Reading the interface of a minibinder, mutant by mutant

The target is a multi-ubiquitin domain-containing protein from Actinomycetes, or possibly one domain of it: MTAVSQELSKKKKDKEYKVVINGTETFLEHDRITYEELGELAFPGHDPAAMFTVTYRHADPSHGGKASGTLVAGESVKVKKKGTEFHVRLTTRS

The starting design is a helical minibinder of 86 residues: SEEEEDERELEALLASMSESEKRATRAVAERRLAKIISEGADAESIMAYQAVTYYLSGNAAAGKMLLKFIDPEDVLNVVAWIYENK

This is the structural model for those sequences.
Amino acid sequence: MTAVSQELSKKKKDKEYKVVINGTETFLEHDRITYEELGELAFPGHDPAAMFTVTYRHADPSHGGKASGTLVAGESVKVKKKGTEFHVRLTTRS
Amino acid sequence: SEEEEDERELEALLASMSESEKRATRAVAERRLAKIISEGADAESIMAYQAVTYYLSGNAAAGKMLLKFIDPEDVLNVVAWIYENK
């Protein structure tokens, strides 16, 4: 194991990720969060047919991701240990 | 502060890399940077990869300037990703 691998392993051992969802701090035990998880966290007990508009900023752009953008159903985004912010809104259906 | 701890972690990572590792990692970061620019990536993503190229070329001053707009964590995360996807 190289010195670089050792430093990266130390980072992985810190498994607490602080994100902000609609202005509220939330702590995750892993570095990915899905559209579905964000909908439940933002609107607990929502209608099973509910749809959301999910946008994010300051996400982790590594792993081919983007630091900002939108999520659709079935997608996920990698978050940073701190600073990743989400805005989740219910989308009107007709 | 958390940023100061992340900066120390970044410095430790850079100190642990040989010149050969720095050149190899920089080459990957530069290719990825060109790719994400062509795809219209957001400015924060571009700056994260650009900061990696600055630090790995020995230009810590330019890298640190970008930390006014991104976090040291971004640099660490890009390097980690490159090691996982070489």

The site lies in target loops, at His58 to Gly64, Lys66 to Ser68, and the positively charged run of Lys80, Lys81 and Lys82. Every structure and outcome here is computed, and none has been checked by experiment. Each mutant is made from the best design so far, initially the starting design, and compared with it.

Q: Binder Arg32 in helix 2 grazes target Gly64, and Ser45 in helix 3 hydrogen-bonds to the backbone of target Ala67. What does R32M/S45I do?

A: It is predicted to bind far worse, with no reliable placement on the target. Isoleucine has no hydroxyl for that bond and may crowd the loop, though either edit could be responsible.

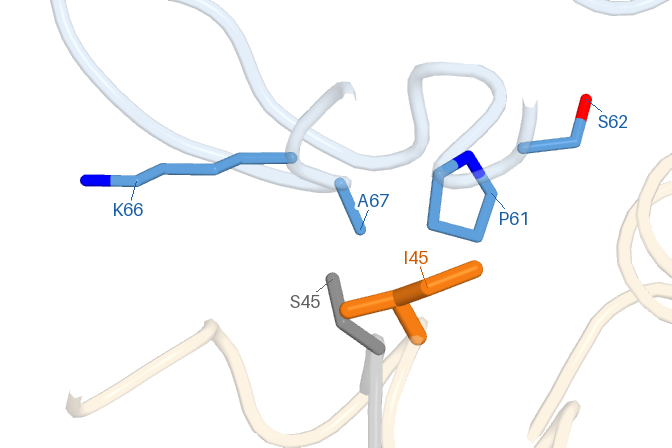
S45I is laid onto the earlier design's pose near target Pro61, Ser62, Lys66 and Ala67, with the old side chain gray, the new one orange and target residues blue. Each close-up shows one of several predicted models, with close polar atoms joined by dashes; some don't hold up in repeat predictions, and the text doesn't count them.

Q: Binder Glu44 in helix 3 hydrogen-bonds to target His58 and rests against target Ala67. How does E44W fare?

A: It underperforms in silico. Tryptophan touches both target residues but loses the hydrogen bond, which suggests that bulk does not replace this polar contact.

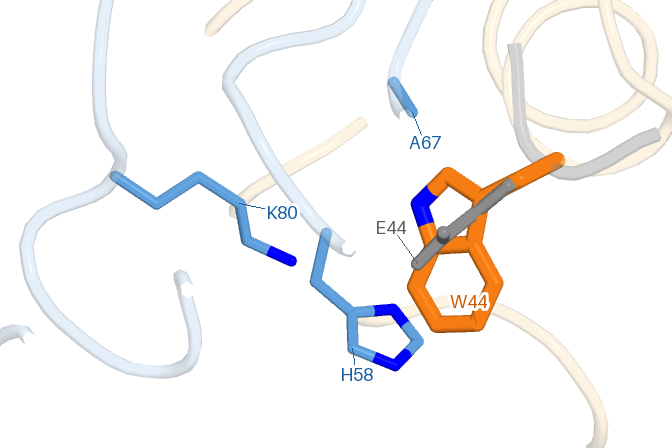
E44W is shown with target His58, Ala67 and Lys80.

Q: In binder helix 5, Glu73 lies against target Lys80 and Lys81, hydrogen-bonds to the latter's backbone and forms a salt bridge with target Lys82. In the same helix, Trp81 leans on target Ser62 and His63. What follows from E73Y/W81H?

A: Predicted binding is far worse, and the pose is uncertain. Losing the negative charge, shrinking the ring, or both may be to blame.

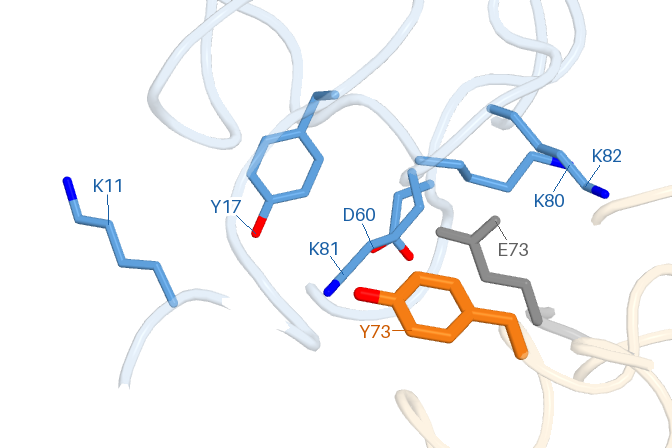
E73Y is shown with target residues including Asp60, Lys80, Lys81 and Lys82.

Q: Binder Ala12 in helix 1 just reaches target Glu7, while binder Trp81 meets target Ser62 and His63. What about A12S/W81Q?

A: This mutant underperforms by a wide margin in silico and yields no convincing complex. Trp81 has more contact to lose, making it the likelier cause, but the pair cannot settle that.

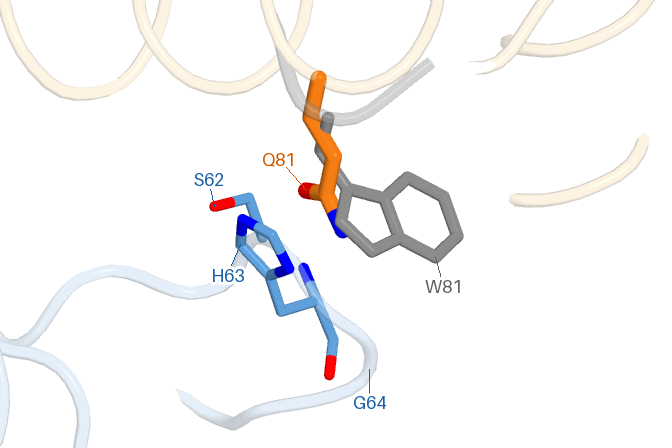
W81Q is overlaid on the earlier pose beside target Ser62, His63 and Gly64.

Q: Binder Leu13 in helix 1 touches target Val4, and Val52 in helix 3 has no lasting target contact. Does L13E/V52S help or hurt?

A: It is predicted to bind better and becomes the best design so far. Neither new residue holds a target contact. Binder Met17 and Tyr83 also leave target Val4, and binder Ser16 leaves target Ala3. Those contacts seem dispensable, but their loss does not explain the gain.

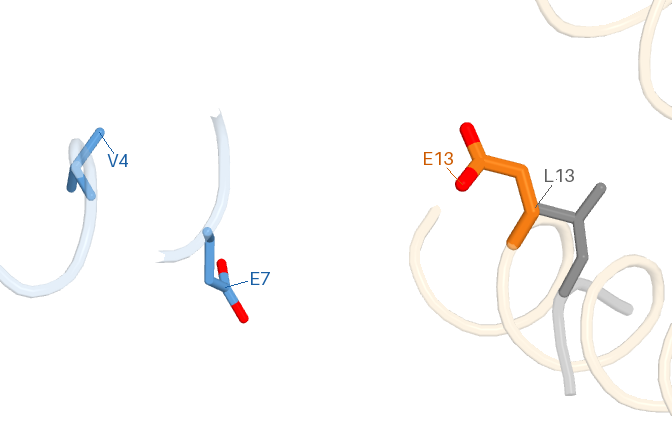
L13E is shown with target Val4 and Glu7.

Q: Binder Ala80 in helix 5 now has no regular partner on the target. What comes of A80K?

A: The mutant outperforms in silico, and the edit is carried forward with L13E/V52S. The new lysine has no regular partner either, so the contacts offer no reason.

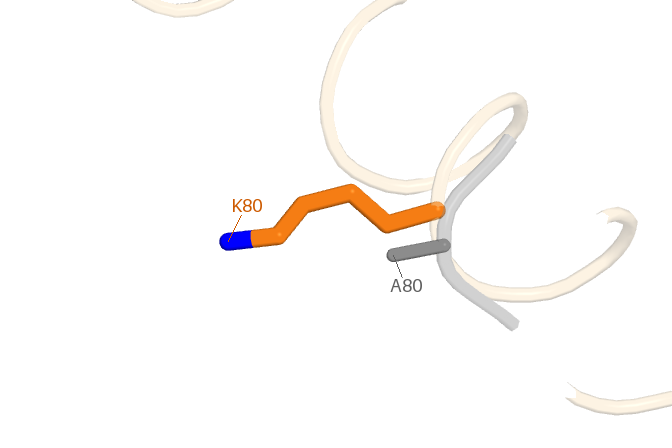
A80K is shown with no target residue close enough to draw.

Q: Binder Glu2 in helix 1 touches target Lys82. Asp42, in a binder loop, sits against target Ala67 and hydrogen-bonds to its backbone. How does E2D/D42A compare?

A: It is predicted to bind much worse, and its position is unresolved. Alanine cannot make a side-chain hydrogen bond, a plausible cost, although the shorter acid at binder position 2 may contribute.

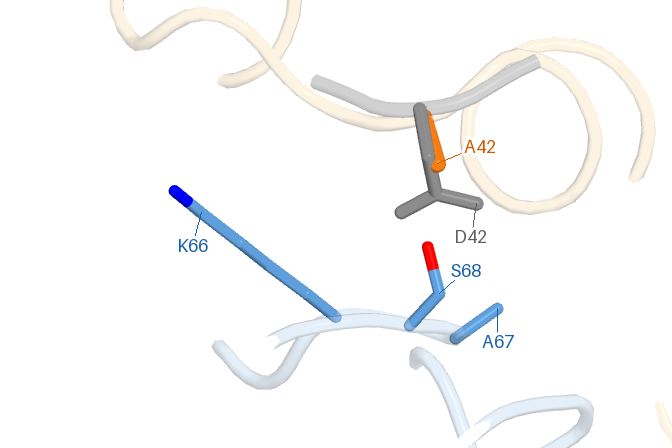
D42A is placed on the earlier pose beside target Lys66, Ala67 and Ser68.

Q: Binder Glu73 engages the three target lysines, and Val78, also in helix 5, rests on target Ser62. What happens with E73Q/V78S?

A: It underperforms heavily in silico, with no dependable pose. Glutamine keeps the length but not the charge, and serine gives up nonpolar surface. Either loss could matter.

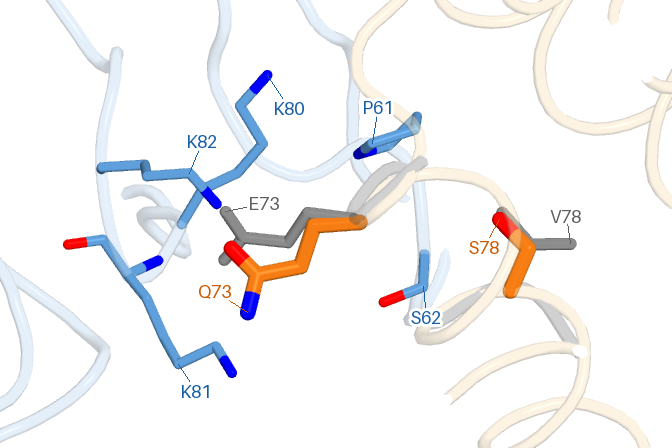
E73Q/V78S is laid onto the earlier pose with target Pro61, Ser62 and Lys80 to Lys82.

Q: Binder Glu2 and Glu73 both meet target Lys82, the latter through a salt bridge. Where does E2V/E73D lead?

A: It leads to far worse predicted binding and no trustworthy arrangement of the chains. Aspartate may be too short to reproduce the contacts of Glu73, while valine removes another acid near the lysines.

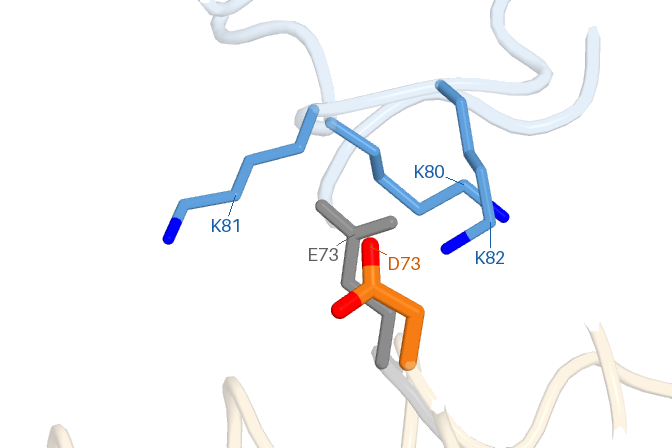
E73D is shown with target Lys80, Lys81 and Lys82.

Q: Binder Val78 and Trp81 both touch target Ser62, and in this design Trp81 both touches and hydrogen-bonds to target His63. What is the effect of V78L/W81N?

A: The mutant is predicted to bind far worse and cannot be placed with confidence. Enlarging one side chain while shrinking its neighbor may spoil their joint fit against the loop.

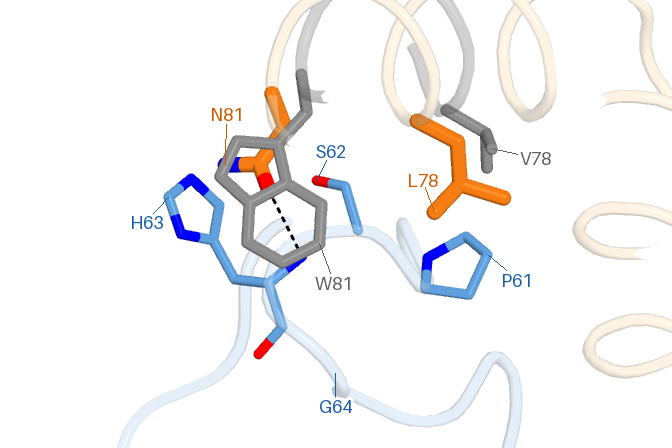
V78L/W81N is shown with target Pro61, Ser62, His63 and Gly64.

Q: Asp71, in a binder loop, forms a salt bridge with target Lys80, and binder Val78 contacts target Ser62. How does D71M/V78Q do?

A: In silico it underperforms badly, leaving no clear pose. The edits remove a charge and replace a compact nonpolar side chain with a longer polar one, and their costs cannot be separated.

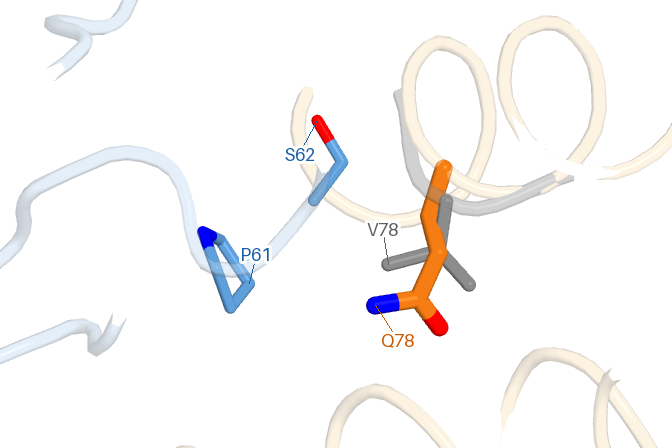
V78Q is overlaid on the earlier pose near target Pro61 and Ser62.

Q: Binder Glu2 touches target Lys82, while binder Glu44 bonds to target His58 and touches target Ala67. What should we expect of E2M/E44A?

A: Binding is predicted to be far worse. Met2 still meets target Lys82, but Ala44 loses target His58 and only brushes Ala67. As with E44W, the missing hydrogen bond is a likely cause, though the lost charge at position 2 may add to it.

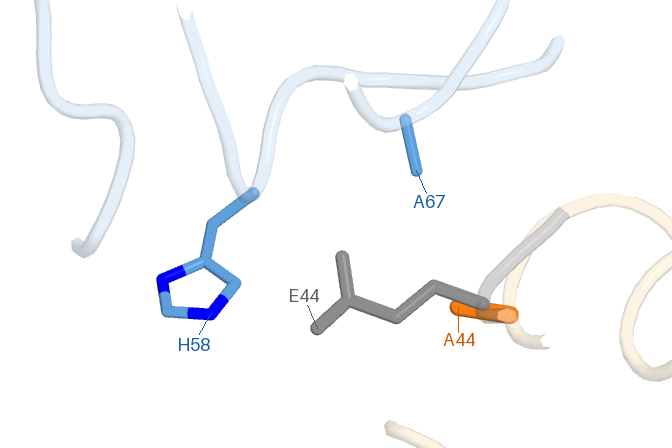
E44A is shown with target His58 and Ala67.

Q: Binder Trp81 lies across target Ser62 and His63, hydrogen-bonding to the histidine. What does W81N do alone?

A: It is predicted to bind worse. Asn81 keeps target Ser62 but loses His63, and binder Tyr49 gains a hydrogen bond to the backbone of target Ser62. A small amide apparently cannot span what the indole ring does. The larger drop with V78L/W81N suggests that leucine carries its own cost in that pair.

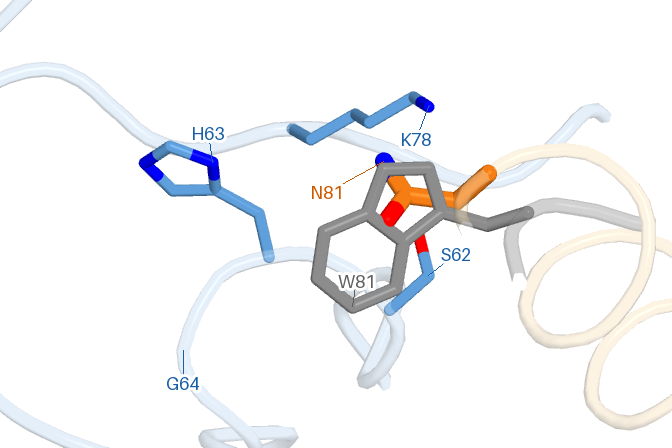
W81N is shown with target Ser62, His63, Gly64 and Lys78.

Q: Binder Glu9 in helix 1 has no persistent target contact, and binder Ser45 bonds to the backbone of target Ala67. How about E9Q/S45F?

A: It underperforms greatly in silico, and no credible complex emerges. Like isoleucine, phenylalanine trades the hydroxyl for bulk, so position 45 may need a small polar residue, although neither mutant isolates it.

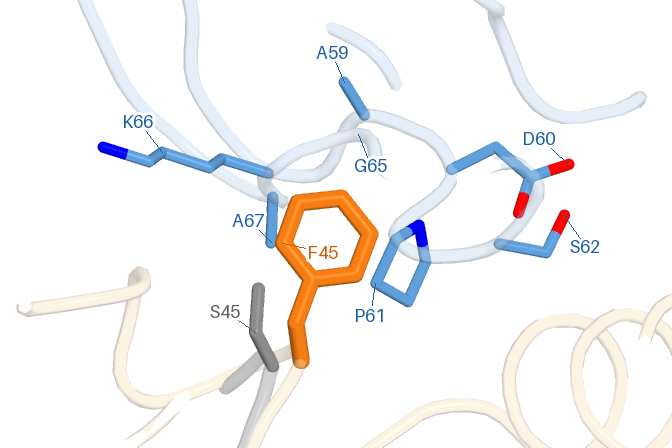
S45F is set on the earlier pose among target residues including Pro61, Ser62, Lys66 and Ala67.

Q: Binder Glu13 makes no consistent target contact, and binder Asp71 has its salt bridge to target Lys80. What results from E13L/D71E?

A: This mutant outperforms in silico and becomes the best design so far. The restored Leu13 finds no stable partner, Glu71 only grazes target Lys80, and binder Trp81 loses its hydrogen bond to target His63. The gain is unexplained by these contacts, but neither that bond nor the salt bridge appears essential.

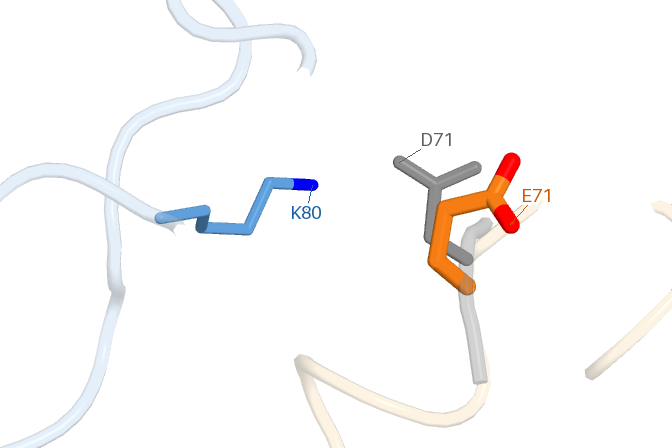
D71E is shown with target Lys80.

Q: Binder Asn77 in helix 5 touches and hydrogen-bonds to target Asp60, while binder Val78 sits on target Ser62. What does N77F/V78Q bring?

A: It is predicted to bind much worse, with its pose in doubt. Phenylalanine cannot donate the hydrogen bond, and glutamine may fit poorly in place of valine.

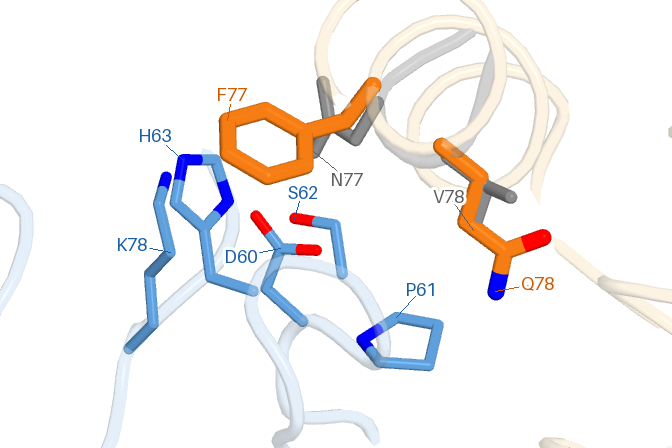
N77F/V78Q is laid onto the earlier pose near target Asp60 to His63 and Lys78.

Q: Binder Glu73 now lies along target Lys80 and Lys81, bonding to the latter's backbone, and binder Asn77 bonds to target Asp60. How does E73I/N77E turn out?

A: It underperforms sharply in silico and has no well-defined placement. Isoleucine removes an acid from beside the lysines, and glutamate puts one where target Asp60 may repel it. Both are plausible costs.

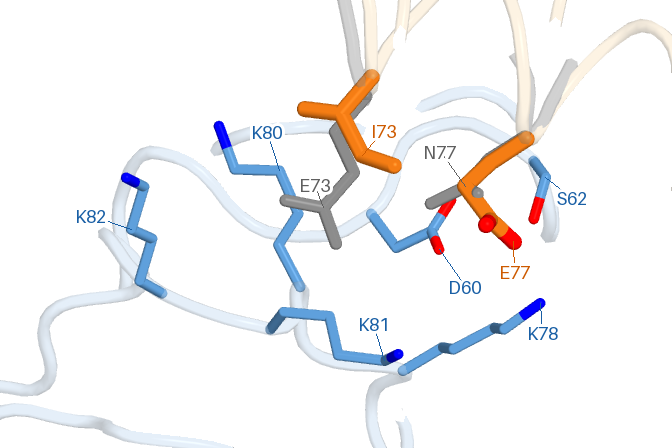
E73I/N77E is shown with target Asp60, Ser62, Lys78 and Lys80 to Lys82.

Q: Binder Trp81 still rests on target Ser62 and His63, now without a hydrogen bond. What does W81Q do by itself?

A: Predicted binding is far worse, and no reliable pose remains. This single edit suggests that the broad ring matters even when it makes no hydrogen bond.

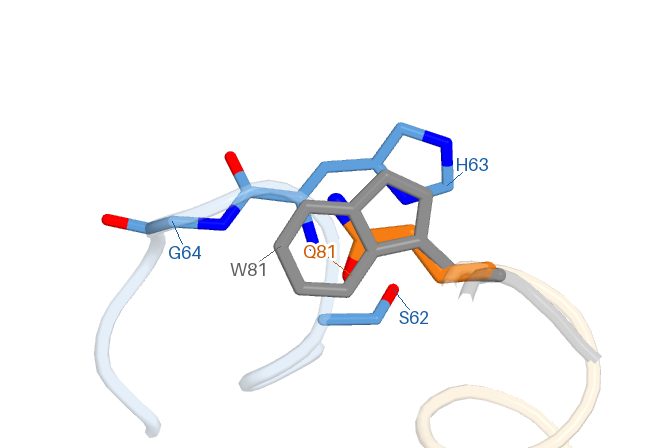
W81Q is placed on the earlier pose with target Ser62, His63 and Gly64.

The best design overall carries V52S/D71E/A80K, with Leu13 restored: SEEEEDERELEALLASMSESEKRATRAVAERRLAKIISEGADAESIMAYQASTYYLSGNAAAGKMLLKFIEPEDVLNVVKWIYENK

It is predicted to bind far better than the start, and its interface is modelled with confidence.

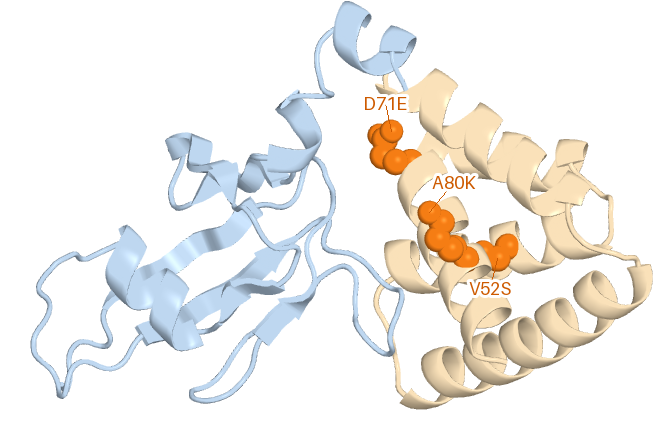
The whole final complex is shown with the target pale blue, the binder pale orange and the side chains that differ from the start as orange spheres.

The predictions favor a binder that offers acids to the target's lysines. Binder Glu3 forms a salt bridge with target Lys82, Asp6 with target Lys81 and Lys82, and Asp74 with target Lys80, while binder Glu2 and Glu73 lie against the same run. They also favor well-placed polar groups: binder Asp42 and Ser45 for the target backbone around Ala67, Glu44 for target His58, Tyr49 for the backbone of target Pro61, and Asn77 for target Asp60. Compact Val78 and the large ring of Trp81 complete the binder's surface against target Ser62, with the ring extending to target His63.

The clearest things to avoid, because single edits show them, are an amide in place of binder Trp81 and tryptophan in place of Glu44. Paired edits argue more tentatively against bulk at binder position 45, alanine at 42 or 44, and replacing Glu73, Asn77 or Val78. Binder Ser52, Glu71 and Lys80 make little or no target contact, so the predictions favor keeping the central contacts and varying the positions around them.